# Designing a minibinder against Imm1

The target is the immunity protein Imm1 from Phytohabitans, possibly a single domain of it.

Target sequence: MSVQYLATWAEGHRYDLDCAADVVPLLVSIHESHEPVVVTLEARVDVHGLRVTRGLHLGVGHEKRGFAFPYGRPNTGYAVHRGVRPWHRDLAFSFDGTATPFHPPETRITPEQVWELALSYVATGEPTEHVGWGCLPTRRKRPAG

Starting binder: SHRRAIRRILERLARQNLTQARKYFLFRRAVEELAADSSDETRREMFRIMDDLWEEYMLRVAR

Modelled complex:
Amino acid sequence: MSVQYLATWAEGHRYDLDCAADVVPLLVSIHESHEPVVVTLEARVDVHGLRVTRGLHLGVGHEKRGFAFPYGRPNTGYAVHRGVRPWHRDLAFSFDGTATPFHPPETRITPEQVWELALSYVATGEPTEHVGWGCLPTRRKRPAG
Amino acid sequence: SHRRAIRRILERLARQNLTQARKYFLFRRAVEELAADSSDETRREMFRIMDDLWEEYMLRVAR
Repeated sequence: MSVQYLATWAEGHRYDLDCAADVVPLLVSIHESHEPVVVTLEARVDVHGLRVTRGLHLGVGHEKRGFAFPYGRPNTGYAVHRGVRPWHRDLAFSFDGTATPFHPPETRITPEQVWELALSYVATGEPTEHVGWGCLPTRRKRPAG
Repeated sequence: SHRRAIRRILERLARQNLTQARKYFLFRRAVEELAADSSDETRREMFRIMDDLWEEYMLRVAR
């Protein structure tokens, strides 16, 4: 029995991922629209007859940066690649039609890393350990002034 | 307590006409704000409470 995923974005777009091989082509096609959006991957899985919220929120469509963080458990923060510095400003991604700002510490992966993470997640069912998953709060410690 | 405050946030969101994914995101953002000045240990506890309450909510809406 394989886990299947539902991808949703842009208020009403849906795609059933019947196999992991479809996830990268889908995300690339969304990215090439050049309109930053949140894509939600939701696992279609029951555990012992109970429905479980499990998946990822993905930032797709910005030329240089994206994000990933859990939808449901495990309760981690945003994906962080050590070689990707914080962006210099907030980035907006449309979430169900609402422009939603994401702060520099939250957009710490590249577009290519977004689809790599998504593929790994769909194939294994777990957040990859090849990147860090940062602290949930986006607190910035005090600036110099 | 934290559990009571976090439950109130979820109850307010549950009444809104939004997708469940967007409700979860807003719930997470609100709990992040509530926990902003707390110790690391307290923040971890609050996020655990958040997900426990979310799972209870999802069971109720599945009925």

All structures here, and all verdicts on whether a swap strengthens, weakens or maintains binding, are computed rather than measured.

## Round 1

What happens if the binder takes R29S in helix 2 and F47E in helix 3?

Result: The pair is disfavored by the calculation. R29 forms a salt bridge with target E106 and a hydrogen bond to the backbone of target P101, and the short serine keeps neither. E47 still lies against target L136, though a charge probably suits that leucine less than a ring does.

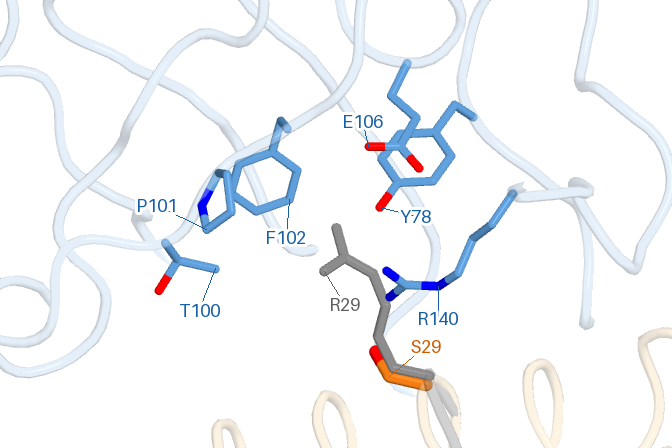
R29S near target P101 and E106, with the old side chain gray, the new one orange and target residues blue. The close-ups each come from a single predicted structure, whose polar contacts are dashed; the text goes by what most predictions agree on, which may be fewer bonds.

## Round 2

Can the uncharged side chains of R28L, R29Y and D52W stand in for charged ones?

Result: The calculation strongly disfavors them. L28 stays against target F69, and Y29 hydrogen-bonds to target Y78 and E106, but W52 finds no lasting partner. The salt bridges to target E106 and R73 are gone, which may outweigh the new bonds.

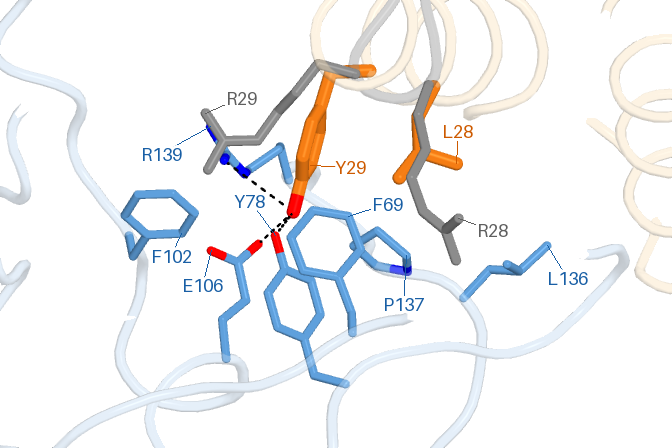
R29Y and R28L among target F69, Y78, E106 and R139.

## Round 3

How does helix 3 respond to F47V and D52N?

Result: This variant is heavily disfavored, and it cannot be placed reliably on the target. Valine shrinks the side chain that meets target L136, while asparagine removes the charge paired with target R73. Either loss could matter.

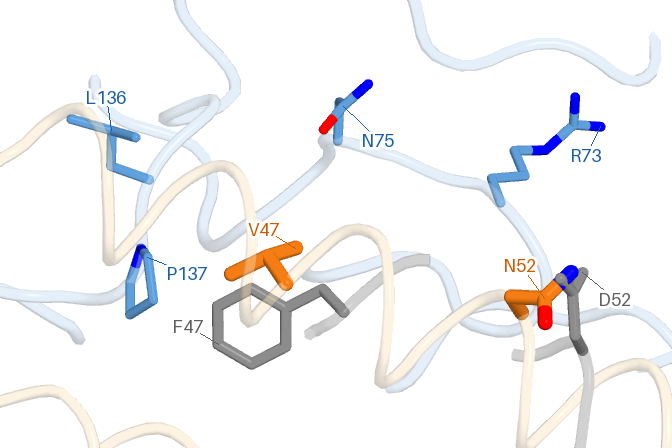
F47V and D52N with target R73, N75, L136 and P137.

## Round 4

Binder E32 sits near another acid, target E106. What does E32Q do alongside R22V?

Result: The calculation disfavors the pair by a wide margin. Q32 trades the likely repulsion for a hydrogen bond, while V22 keeps the contact with target F95 but loses T98. The binder also shifts, breaking R29's salt bridge to target E106 and T19's hydrogen bond to target D96. A local gain can come with losses elsewhere.

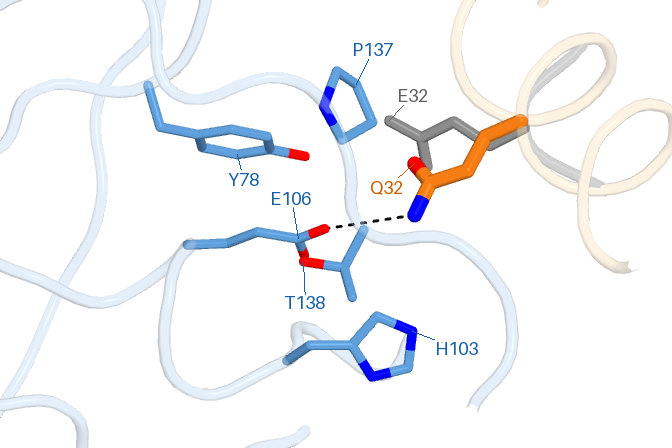
E32Q near target E106 and P137, with the old binder superimposed on the new pose.

## Round 5

What follows from F25Y in helix 2 and M58R in helix 3?

Result: Together they are strongly disfavored, and no dependable binding arrangement emerges. F25 nestles among target F69, F95, T100 and F102, a largely nonpolar pocket that may not accommodate an added hydroxyl. M58 only grazes target T53, but a charge there could also contribute.

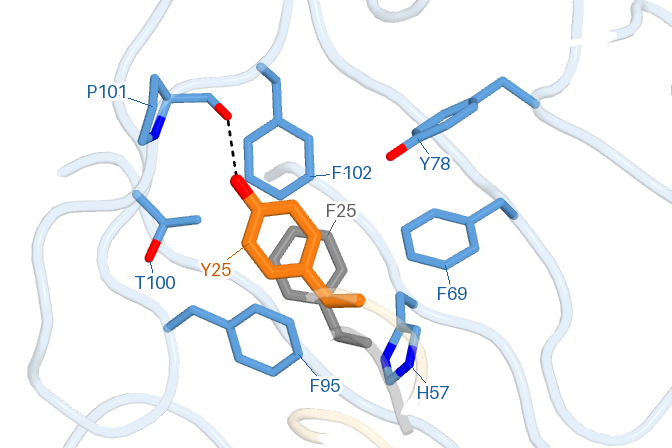
F25Y among target F69, F95, T100 and F102.

## Round 6

Suppose helix 3 takes R43L, W54M and M58Q, all at the fringe of the interface. Which way does it go?

Result: The set is disfavored by the calculation. L43 gains a nonpolar contact with target L136, but binder F47 loses its own. M54 gives up tryptophan's faint contact with target Y71, and Q58 stays marginal. The starting design remains the running best.

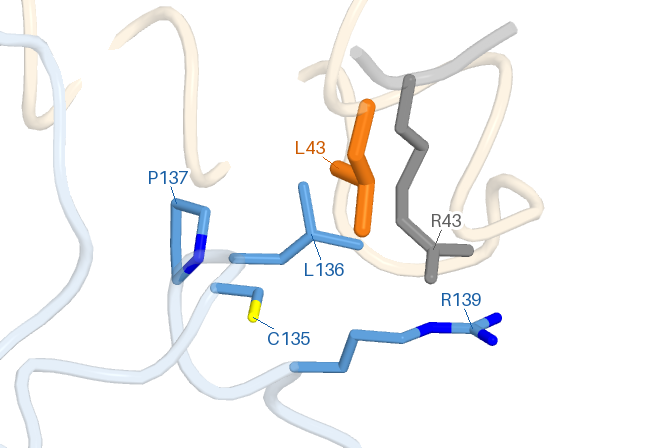
R43L beside target C135, L136, P137 and R139.

## Round 7

R12S, A36E and E45R alter one position per helix, none in steady contact with the target. Do they matter?

Result: The calculation favors them, and all three enter the running best. S12 and R45 remain unengaged, but E36 reaches a basic target loop, hydrogen-bonding to the backbone of R140 and K141 and, through its own backbone, to R139. Binder S38 and D40 also engage target R139, the latter by a salt bridge. This wider interface is a plausible cause, though A36E is not tested alone.

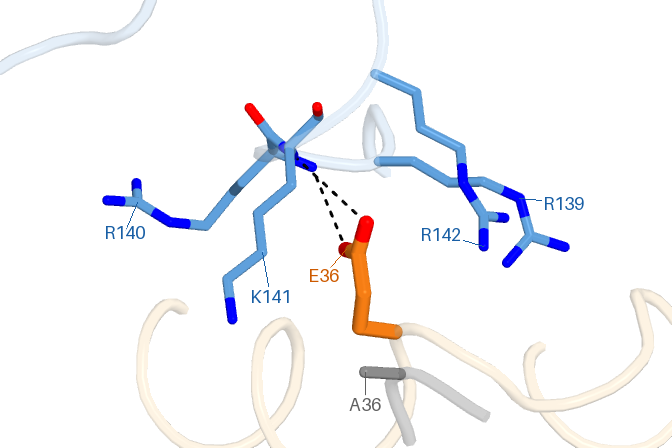
A36E beside target R139, R140, K141 and R142.

## Round 8

How does the new running best fare with F25L, E33M and D40E?

Result: These swaps are sharply disfavored, leaving the binder's placement uncertain. Leucine is nonpolar but lacks the ring that F25 sets among the target's phenylalanines. Lengthening D40 might disturb its salt bridge with target R139, while E33 has no stable contact to lose.

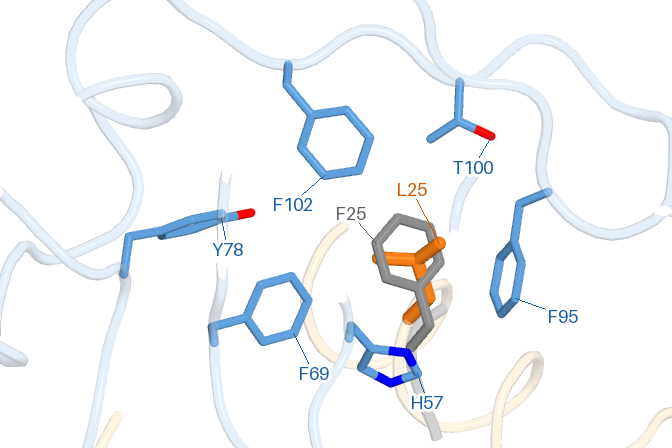
F25L among target F69, F95, T100 and F102.

## Round 9

What about Y24H in helix 2, paired with R43L in helix 3?

Result: The pair is favored by the calculation and carried forward. Like tyrosine, H24 rests on target Y71 and bonds to the backbone of G72, and it adds a hydrogen bond to target H57. L43 gives up a bond to the backbone of target P137, but lies against L136 and P137 and removes a positive charge near target R139. Either swap may help. R43L also appears in the disfavored set of round 6, so it guarantees nothing.

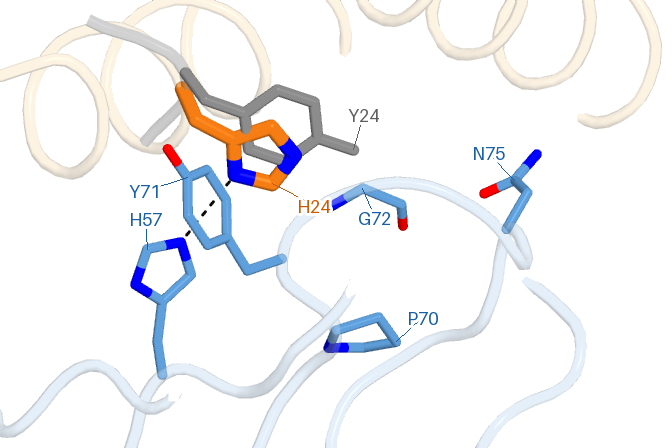
Y24H with target H57, Y71 and G72.

## Round 10

Where do S38D, in a binder loop, and M50T and E55Q, in helix 3, lead?

Result: They are strongly disfavored. Neutral Q55 still touches target R73 but loses the salt bridges to it and to target R54, a likely cost. D38 no longer makes serine's backbone hydrogen bond to target R139, and position 50 just brushes target N75 either way.

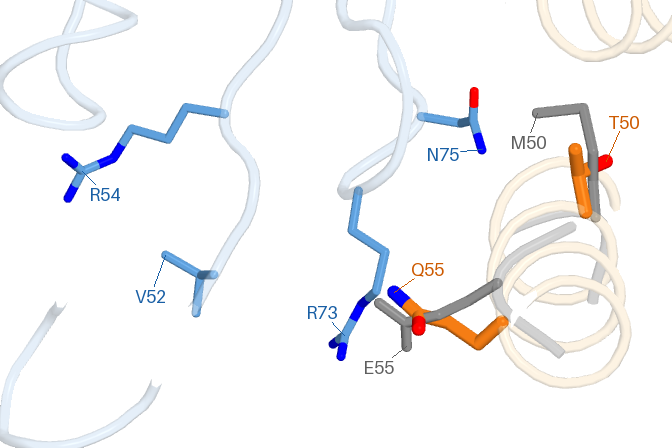
E55Q and M50T near target V52, R54, R73 and N75.

## Round 11

What is the effect of A5R in helix 1, with Q20V and A21S at the start of helix 2?

Result: The calculation disfavors this combination, and the contacts do not show why. Position 5 stays off the target, V20 skims target Y71 as glutamine does, and S21 keeps alanine's contacts with target T40 and F95.

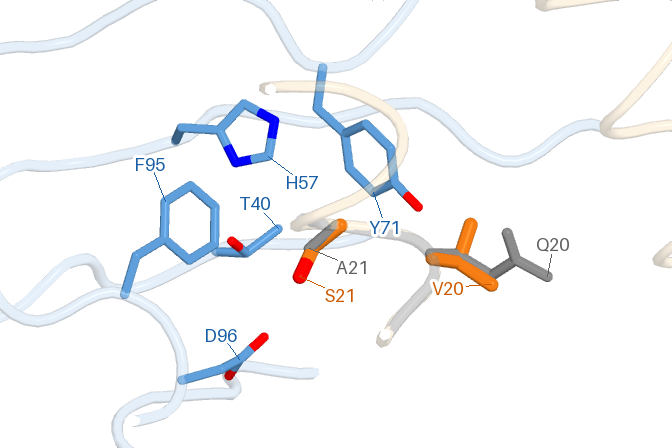
A21S and Q20V near target T40, Y71 and F95.

## Round 12

And if the binder takes Q20M, A35L and R44E?

Result: The variant is disfavored. E44 largely lets go of target L136, on which the arginine rests, while M20 and L35 add no real contact. Binder R22 gains a salt bridge to target D96 as T19 loses its hydrogen bond there, so no single cause stands out.

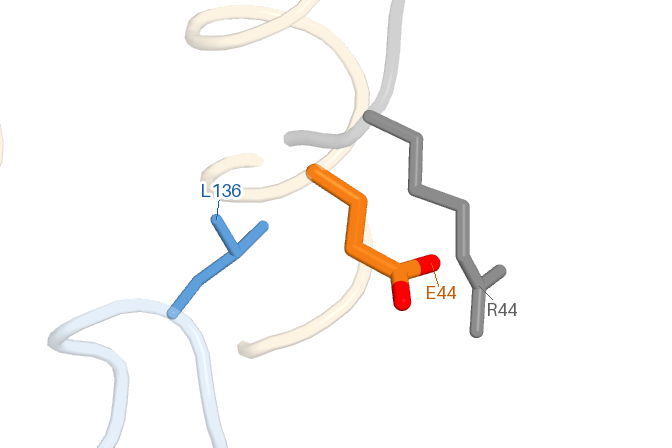
R44E beside target L136.

## Round 13

How do R28P in helix 2 and L59M in helix 3 compare with the running best?

Result: By a large margin, they are disfavored. P28 still meets target F69, and M59 target L50, but arginine's hydrogen bond to the backbone of target T76 disappears. Binder A21 and R22 also lose contacts, consistent with proline distorting their helix.

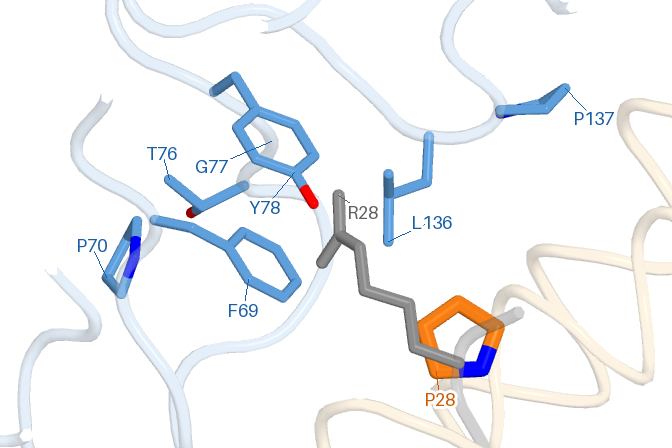
R28P near target F69, T76 and Y78.

## Round 14

What comes of combining Q20I, A30G and W54F?

Result: The calculation heavily disfavors the trio. I20 gains contacts with target T53 and Y71, but F54 retains little of tryptophan's contact with that tyrosine. The binder moves, parting T19 from target D96 and A21 from target T40. G30 has no target partner, yet glycine may loosen helix 2.

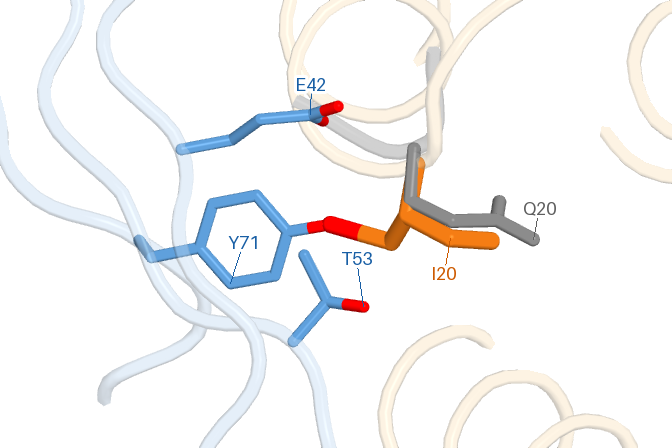
Q20I near target T53 and Y71, with the old binder superimposed on the new pose.

## Round 15

What if helix 2 carries R22Q and F25E?

Result: This pair is strongly disfavored, with no trustworthy model of the complex. Glutamate would bring a charge into the aromatic pocket, which is probably costly. Glutamine may also fail to match R22, which lies along target F95 and T98 and hydrogen-bonds to T100.

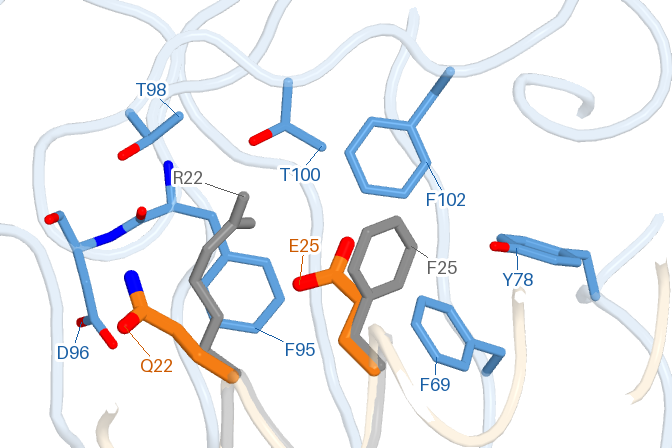
F25E and R22Q near target F69, F95, T98 and F102, with the variant superimposed on the earlier design's pose.

## Round 16

How does the binder do with E36V, M50Q and D51P?

Result: The calculation sharply disfavors them and finds no convincing placement. Valine removes an acid beside the target's basic loop. Proline may kink helix 3, and it replaces D51, which touches target R73 and bonds to the backbone of N75. M50 has little contact to lose.

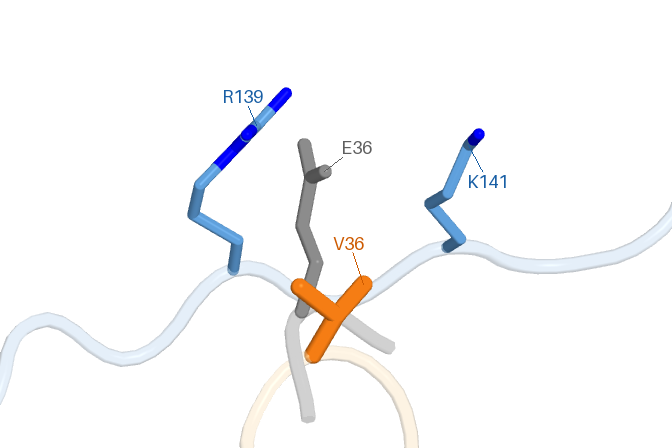
E36V beside target R139 and K141.

## What Imm1 wants from a binder

The best design overall comes from round 9 and carries R12S, Y24H, A36E, R43L and E45R. The calculation strongly favors it over the start and predicts its interface with confidence.

Final binder: SHRRAIRRILESLARQNLTQARKHFLFRRAVEELAEDSSDETLRRMFRIMDDLWEEYMLRVAR

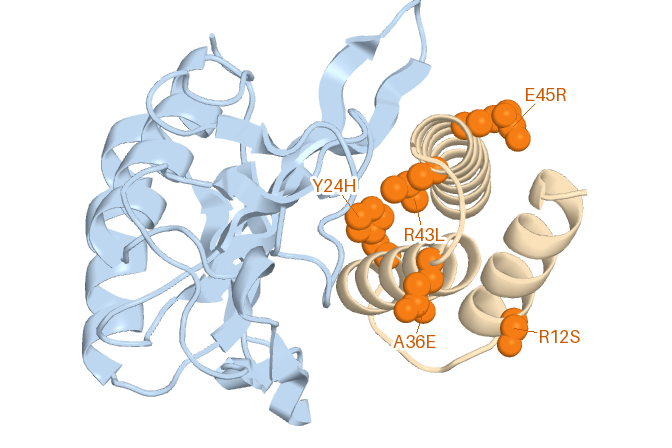
The final complex, with the target pale blue, the binder pale orange and side chains that differ from the start as orange spheres.

Every round combines swaps, so preferences at single positions are inferences. On binder helix 2, the predictions favor phenylalanine at 25 in the target's aromatic pocket, flanked by arginines at 22, 28 and 29, the last paired with target E106. They also favor a hydrogen-bonding ring such as histidine at 24, near target H57, with T19 and a small A21 holding their places by target D96 and F95.

Further along the binder, the predictions favor acids facing the target's arginines: 36 and 40 by the R139 loop, and 51, 52 and 55 around R73. Nonpolar L43 and F47 suit the patch at target L136 and P137, and the broad ring of W54 suits target Y71.

The predictions argue against replacing F25, neutralizing the salt bridges at binder positions 29, 52 and 55, or putting proline or glycine into the contacting helices.